The target is a cytoplasmic protein from Oceanispirochaeta.

Target sequence: MKKVIIFAFQGEPVCFAHAMLNVLNMDEKGYETGLIIEGSACSLIGALNEPSHPQHKLYSKIISKGLLAGVCRACCHQMGTLEEAEAQGLPLLSDMAGHPPMEPWISKGYEVITL

Starting binder sequence: GKKEELKRELEEAFEELKAKFLRRGKKKEAEQIDQLLTSFLRNVEKGGMEDIFKNIERRARALLIYISPELAEEILKILEEFKEKFEEIEEEEN

In silico complex, binder last:
């Protein structure tokens, strides 16, 4: 089975949408996959949770299928979205000085893709 | 119905697991259970039990990567017990 983890760093909505689309596509193809929200992408989580947002359905699908593997706690704090992440019950990660490290995925045989 | 009671029992099982980790001083693990509970409560009405189980299983497997094999194993153990209870309910209703 192919294993891919996608780290989404970019807070630009179209870039983030592609990260979500690729995770969903890989999941449909039978990959072991997931999404990590990092960097300025952490600024998006409040807006994405609003039903009127154009990308809300994609975001909701990622969450409902359990494909959101983590969200950077430090970056949420920096972006002002930490309380929103907590309110949504997102898996906040902080193992590497407040950030999720990439190395544990590599050691488990995942390819790491950053978008 | 019996499925709604099962969802409540699952919530209670995770609350008990959270309390167990808190008594041991495992605050990081308890926080992950709290986040899981928040997510479960926000999304449980929309999905069937199979979707709920898959969501929880995937979250537990991500926890193996970052937080704690022990936490992940405890979550998966609870999940397996509730999958069995769900199968029994389905058999009784069909």
């Amino acid at each position: 089975m192919k294993k891919v983890i996608i780290f989404a760093f970019q807070g630009e909505p179209v870039c983030f949408a592609h990260a979500m689309l690729n995770v969903l596509n890989m999941d449909e193809k039978g990959y072991e996959t997931g999404l990590i929200i990092e960097g300025s992408a952490c600024s998006l989580i409040g807006a994405l949770n609003e039903p009127s947002h154009p990308q809300h359905k994609l975001y909701s699908k990622i969450i409902s299928k359990g494909l959101l593997a983590g969200v950077c706690r430090a970056c949420c704090h920096q972006m002002g979205t930490l309380e929103e992440a907590e309110a949504q019950g997102l898996p906040l990660l902080s193992d590497m000085a407040g950030h999720p490290p990439m190395e544990p995925w590599i050691s488990k045989g995942y390819e790491v893709i950053t978008l | 119905g019996k499925k709604e009671e099962l969802k409540r029992e699952l919530e209670e099982a995770f609350e008990e697991l959270k309390a167990k980790f808190l008594r041991r001083g495992k605050k990081k693990e308890a926080e992950q259970i709290d986040q899981l509970l928040t997510s479960f409560l926000r999304n449980v009405e929309k999905g069937g039990m199979e979707d709920i189980f898959k969501n929880i299983e995937r979250r537990a497997r991500a926890l193996l990567i970052y937080i704690s094999p022990e936490l992940a194993e405890e979550i998966l153990k609870i999940l397996e017990e509730f999958k069995e209870k769900f199968e029994e309910i389905e058999e009784e209703e069909n």

All structures and binding outcomes here were predicted by computation, and none was measured.

S39N+R59Y, in binder helices 2 and 3, ranked far worse than the starting design, which remained the template (the best design so far). S39 had only grazed target Q88 and G89, while R59 had hydrogen-bonded to the backbone of target G89 and rested against P91. The variant could not be placed reliably, so neither swap could be singled out.

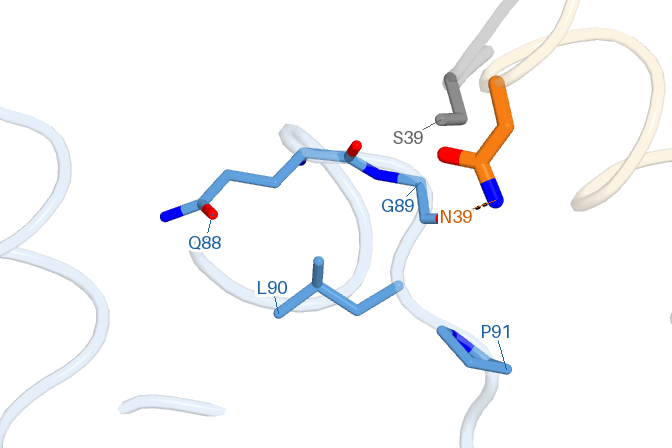
S39N near target Q88, G89, L90 and P91, with the old side chain gray, the new one orange and target residues blue. Dashes in these pictures mark polar contacts in a single prediction; some don't hold up in repeat predictions, and the text doesn't count them.

With D51E+N55A, both in helix 3, the modelled interface improved, and this variant became the template. N55 had hydrogen-bonded to the backbones of target I63 and S64, whereas the smaller alanine sat against target K65. E51 only brushed target S64. In helix 2, S39 gained a hydrogen bond to the target G89 backbone and F40 met target G66, while binder R42 lost its contacts and R59 its hydrogen bond. A small residue at 55 may have let the helices settle differently, though the swaps came together.

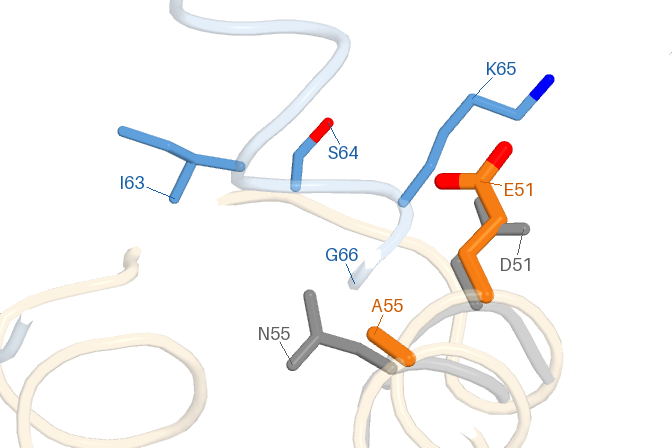
N55A and D51E beside target I63, S64, K65 and G66.

R61L+I65L, in helix 3, ranked far worse. R61 had formed a salt bridge with target E32, and leucine kept no lasting contact there. At binder position 65, leucine still touched target W105 but exchanged P104 for K108. Either the missing charge or the altered branching could have been responsible.

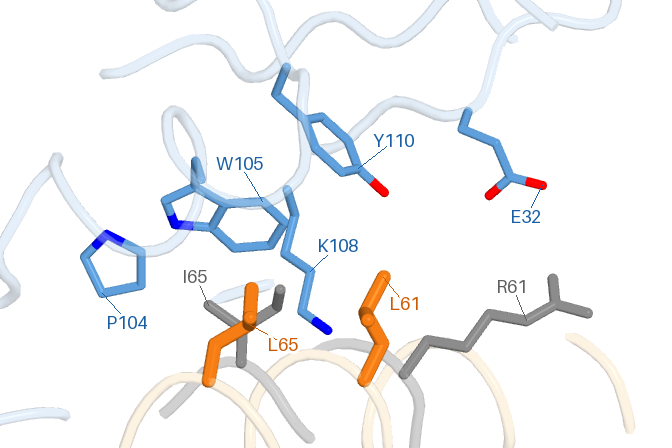
I65L and R61L with target E32, P104, W105, K108 and Y110.

A55N+A62V underperformed the template in silico. The restored asparagine hydrogen-bonded to the backbones of target S64 and G66, and valine, two turns along helix 3, kept alanine's contact with target A69. Binder Y66 also reached target I36. The added contacts did not account for the decline.

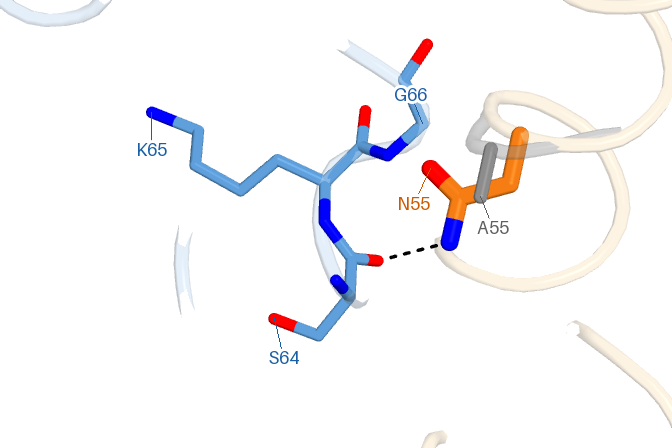
A55N next to target S64, K65 and G66.

Predicted affinity fell steeply with A55N alone. Where alanine had touched target K65, no dependable binding mode emerged. This variant differed from the starting design only by D51E, suggesting that alanine mattered to the earlier gain. Why asparagine cost less alongside A62V was unclear.

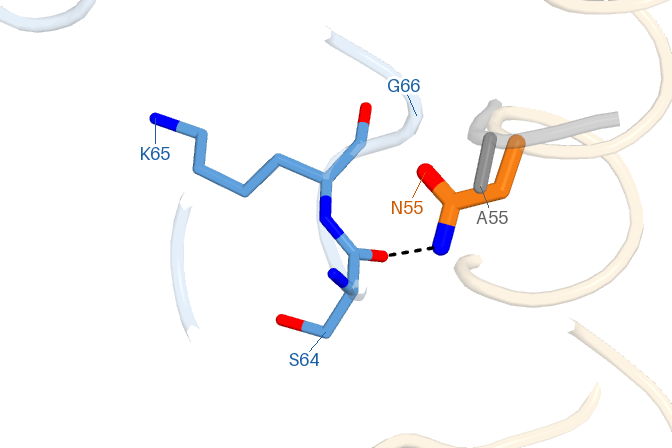
The single swap A55N with target S64, K65 and G66.

S39Q, in helix 2, ranked worse. Serine's hydrogen bond to the target G89 backbone gave way to a contact between glutamine and target I63. The longer side chain probably overshot a partner that a short hydroxyl could reach.

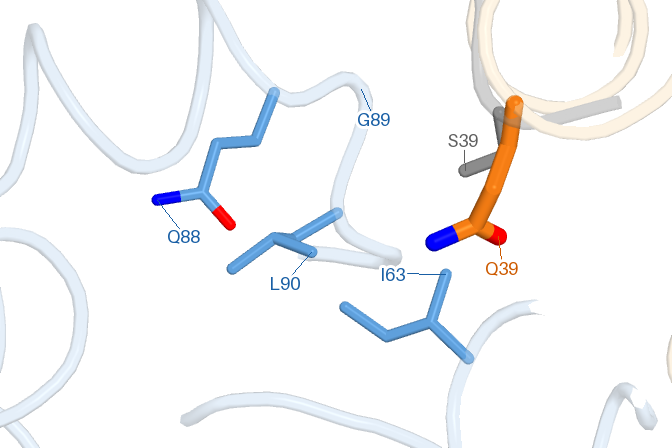
S39Q among target I63, Q88, G89 and L90.

The modelled interface deteriorated with R42L, in the loop after helix 2. Arginine had no persistent target contact in this template, and leucine only skimmed target Q88. However, binder F40 lost target G66 and binder R61 lost its salt bridge to target E32, so the effect may have been indirect.

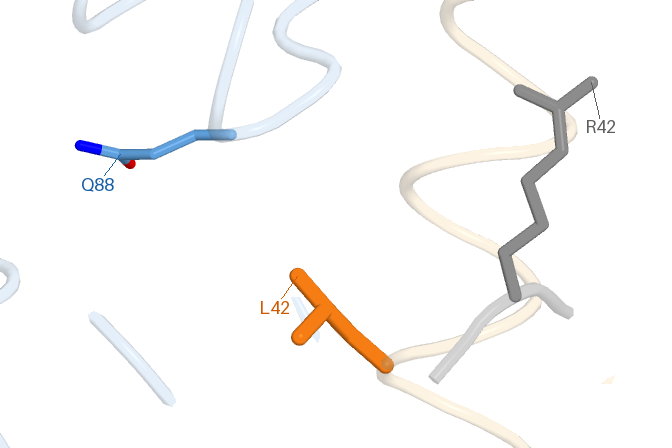
R42L near target Q88, with the old binder overlaid on the new pose.

A55L+R58K, in helix 3, underperformed by a wide margin in silico. R58 had formed a salt bridge with target D27, hydrogen-bonded to the K65 backbone and lain against G66 and L67. Lysine retained only the G66 contact, and L55 made just glancing ones. Binder S39, F40 and R61 lost their partners, while R42 and R59 regained their starting contacts. Lysine keeps the charge but lacks arginine's broad hydrogen-bonding group, a plausible loss, though leucine's bulk may also have contributed.

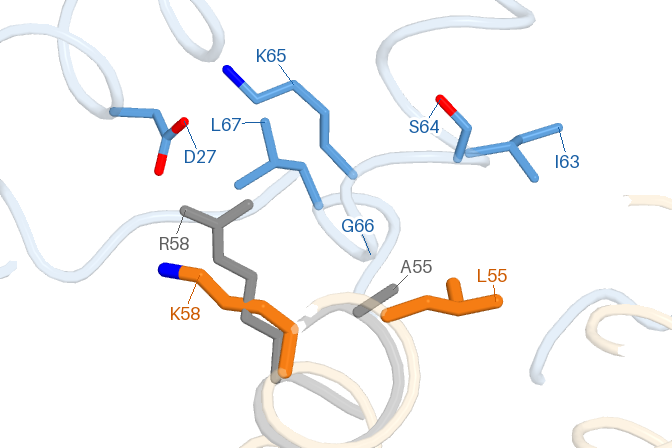
R58K and A55L with target D27 and the stretch from I63 to L67.

A55D+R58N ranked far worse too, and yielded no trustworthy pose. The pair removed the positive charge that had met target D27 and put a carboxylate near the target backbone at I63 to G66. Backbone carbonyls there would be poor partners for an acid, but the two effects could not be separated.

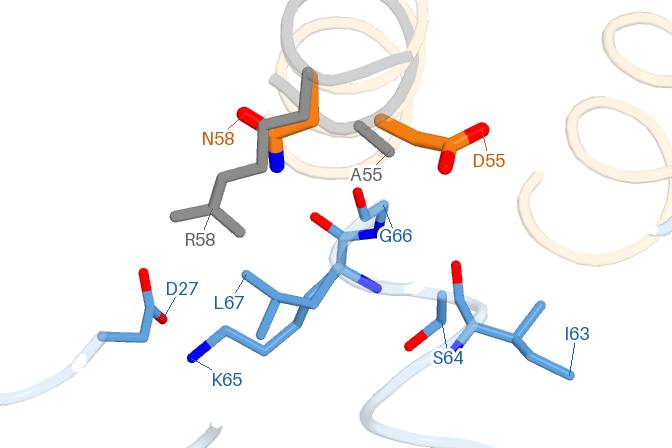
R58N and A55D, overlaid on the earlier design's pose, with target D27 and I63 to L67.

R59V, in helix 3, brought a large fall in predicted affinity. Arginine had leaned on target P91, whereas valine scarcely reached target G66. In helix 2, E31 lost its salt bridge to target R73 and Q32 its hydrogen bond to the target L92 backbone, despite new contacts from binder F40, Y66 and I67. The long side chain may have helped hold helix 2 in position.

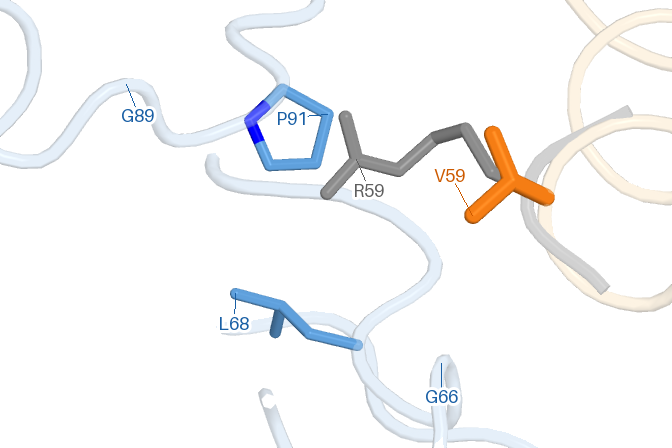
R59V with target G66, L68, G89 and P91.

For F40H+I65T, in helices 2 and 3, the modelled interface deteriorated. Histidine made only faint contact where phenylalanine had met target G66. Threonine kept target P104 and W105 and added a hydrogen bond to K108, but binder Q35 lost its bond to the target L92 backbone and R61 its salt bridge. Both swaps made nonpolar contact residues more polar, which may have outweighed the new bond.

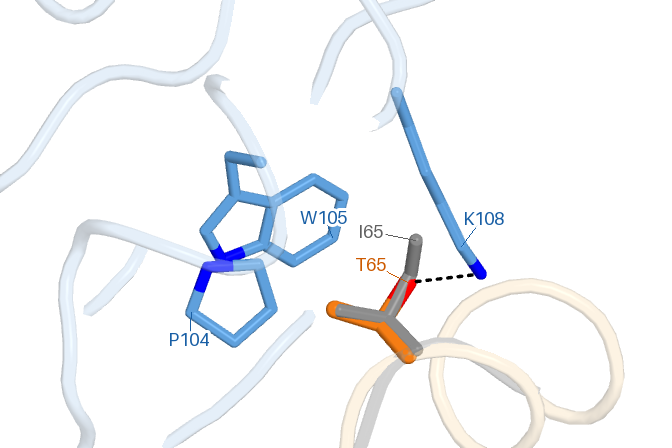
I65T against target P104, W105 and K108.

Q32H+E84K outperformed the template in silico and replaced it. In helix 2, histidine preserved glutamine's hydrogen bond to the target L92 backbone and also lay against P91, as a flat ring can against proline. Position 84, in helix 4, had no regular target contact before or after. The contacts pointed to histidine, but the charge reversal was not tested separately.

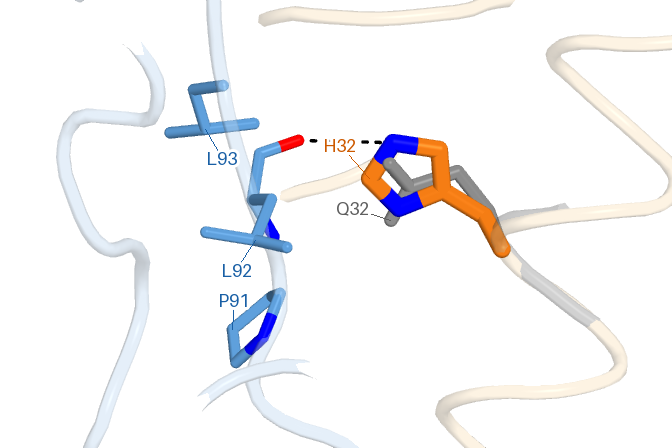
Q32H beside target P91, L92 and L93.

F14L, in helix 1, ranked worse. Neither residue engaged the target, yet binder Q35 moved its backbone hydrogen bond from target L92 to L90, and binder A55 lost target K65. The smaller side chain might have altered how the binder's own helices fitted together.

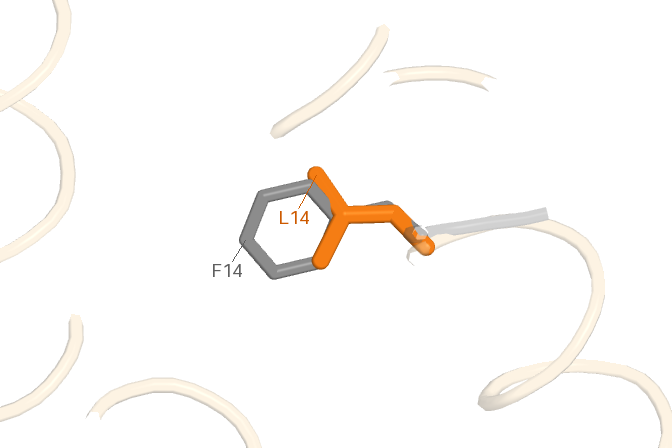
F14L, with no target residue near enough to be drawn.

Predicted affinity dropped sharply with T38S, in helix 2. Threonine had sat against target G89, while serine only brushed Q88 and G89, and binder Q35 again switched from target L92 to L90. Glycine leaves its backbone exposed, and threonine's methyl group probably supplied a close fit there.

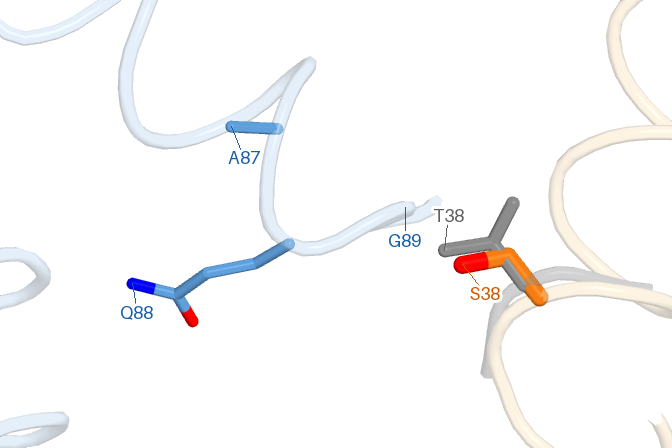
T38S facing target A87, Q88 and G89.

K28Y+A55D ranked far worse, with no reliable placement on the target. K28, in helix 2, had formed a salt bridge with target D95 that tyrosine cannot make, and aspartate again displaced the alanine beside target K65. Either swap could have been enough.

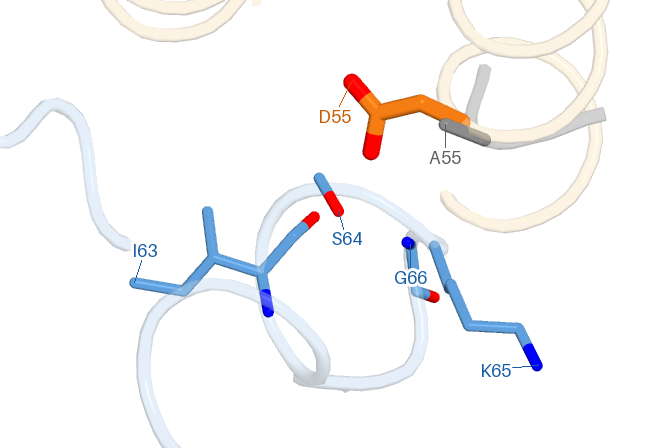
A55D near target I63, S64, K65 and G66.

The modelled interface deteriorated greatly with E31D+Y66P. In helix 2, the shorter aspartate lost glutamate's salt bridge to target R73. In helix 3, Y66 had touched target L93, P100, P101 and W105, hydrogen-bonding to W105 and the P101 backbone, whereas proline merely grazed K108. Binder H32 also lost its hydrogen bond and A55 its contact. Proline lacks a backbone NH and may have distorted the helix.

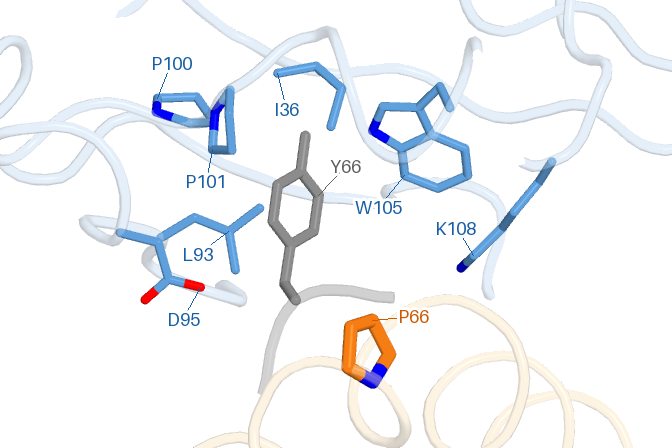
Y66P with target I36, L93, D95, P100, P101, W105 and K108.

R58I+R59E heavily underperformed in silico, and no credible pose was found. Both helix 3 arginines were gone, one from target D27 and the K65 to L67 stretch, the other from target P91. Isoleucine cannot form the polar bonds R58 had made, and glutamate reversed the charge at 59, so both plausibly contributed.

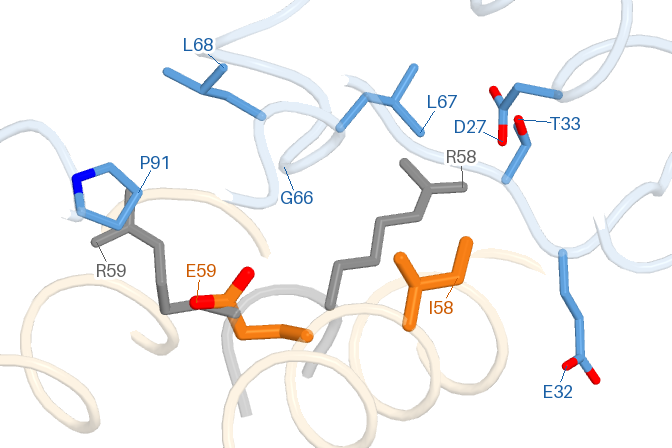
R58I and R59E with target D27, E32, T33, G66, L67, L68 and P91.

Predicted affinity fell with A55M+A62L, in helix 3. Methionine touched target G66 instead of K65, and leucine added target W105 to the A69 contact. As with A55L+R58K, binder S39, F40 and R61 lost their partners while R42 and R59 recovered their starting ones. The shared pattern suggested that bulk at 55 pushed the binder back toward its original seating.

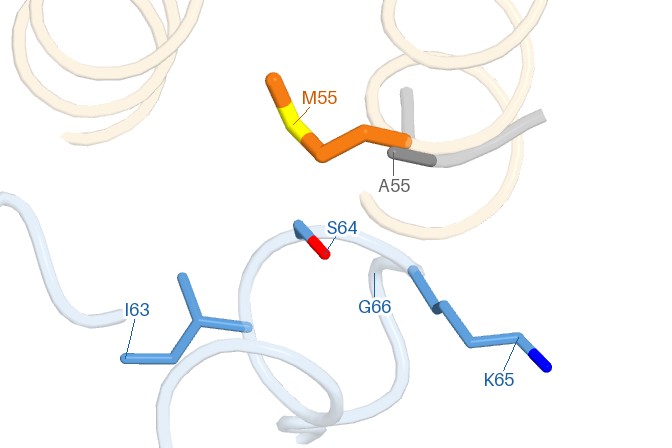
A55M alongside target I63, S64, K65 and G66.

Y66Q, in helix 3, ranked better and became the template. Glutamine gave up target P100 and P101 and tyrosine's hydrogen bonds, but stayed against target L93 and W105 and hydrogen-bonded to the A69 backbone. Binder I65 extended to target K108 and Y110, and binder Q35 reached target P91. A slimmer, helix-compatible side chain may have allowed a closer fit.

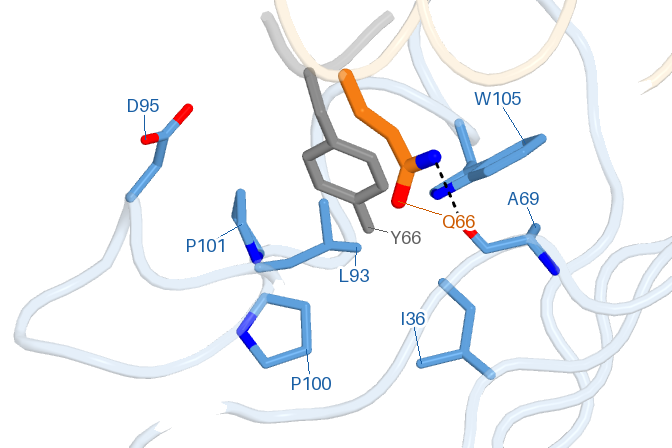
Y66Q among target I36, A69, L93, D95, P100, P101 and W105.

That variant was the best overall. Carrying Q32H+D51E+N55A+Y66Q+E84K, it ranked far better than the start and had a confidently predicted interface.

Final binder sequence: GKKEELKRELEEAFEELKAKFLRRGKKKEAEHIDQLLTSFLRNVEKGGMEEIFKAIERRARALLIQISPELAEEILKILEEFKKKFEEIEEEEN

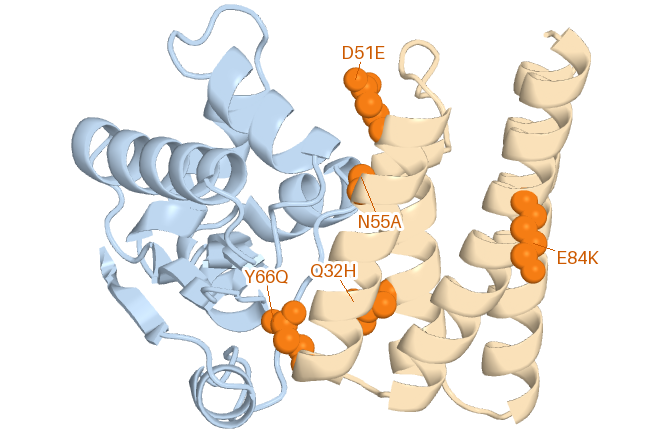
The final complex, with the target pale blue, the binder pale orange and side chains that differ from the start as orange spheres.

The predictions favored a binder whose helices 2 and 3 fitted closely against the target's loops. On helix 2, that meant lysine at 28 for target D95, glutamate at 31 for target R73, and histidine at 32 for target P91 and the L92 backbone. Binder Q35 lay along target G89 to P91, threonine at 38 and serine at 39 suited target G89, and phenylalanine at 40 met target G66. On helix 3, they favored alanines at 55 and 62, arginine at 58 for target D27 and the K65 backbone, and arginine at 59 for target P91. Isoleucine at 65 covered the patch around target W105, with glutamine at 66 bonding to the target A69 backbone. Several of these preferences rested on paired swaps only.

The predictions disfavored larger residues at binder positions 39 and 55, shorter ones at 38 and 59, and proline in helix 3. Variants that removed salt-bridging side chains also ranked worse, as did leucine in place of binder F14 or R42, although neither had a steady target contact when swapped.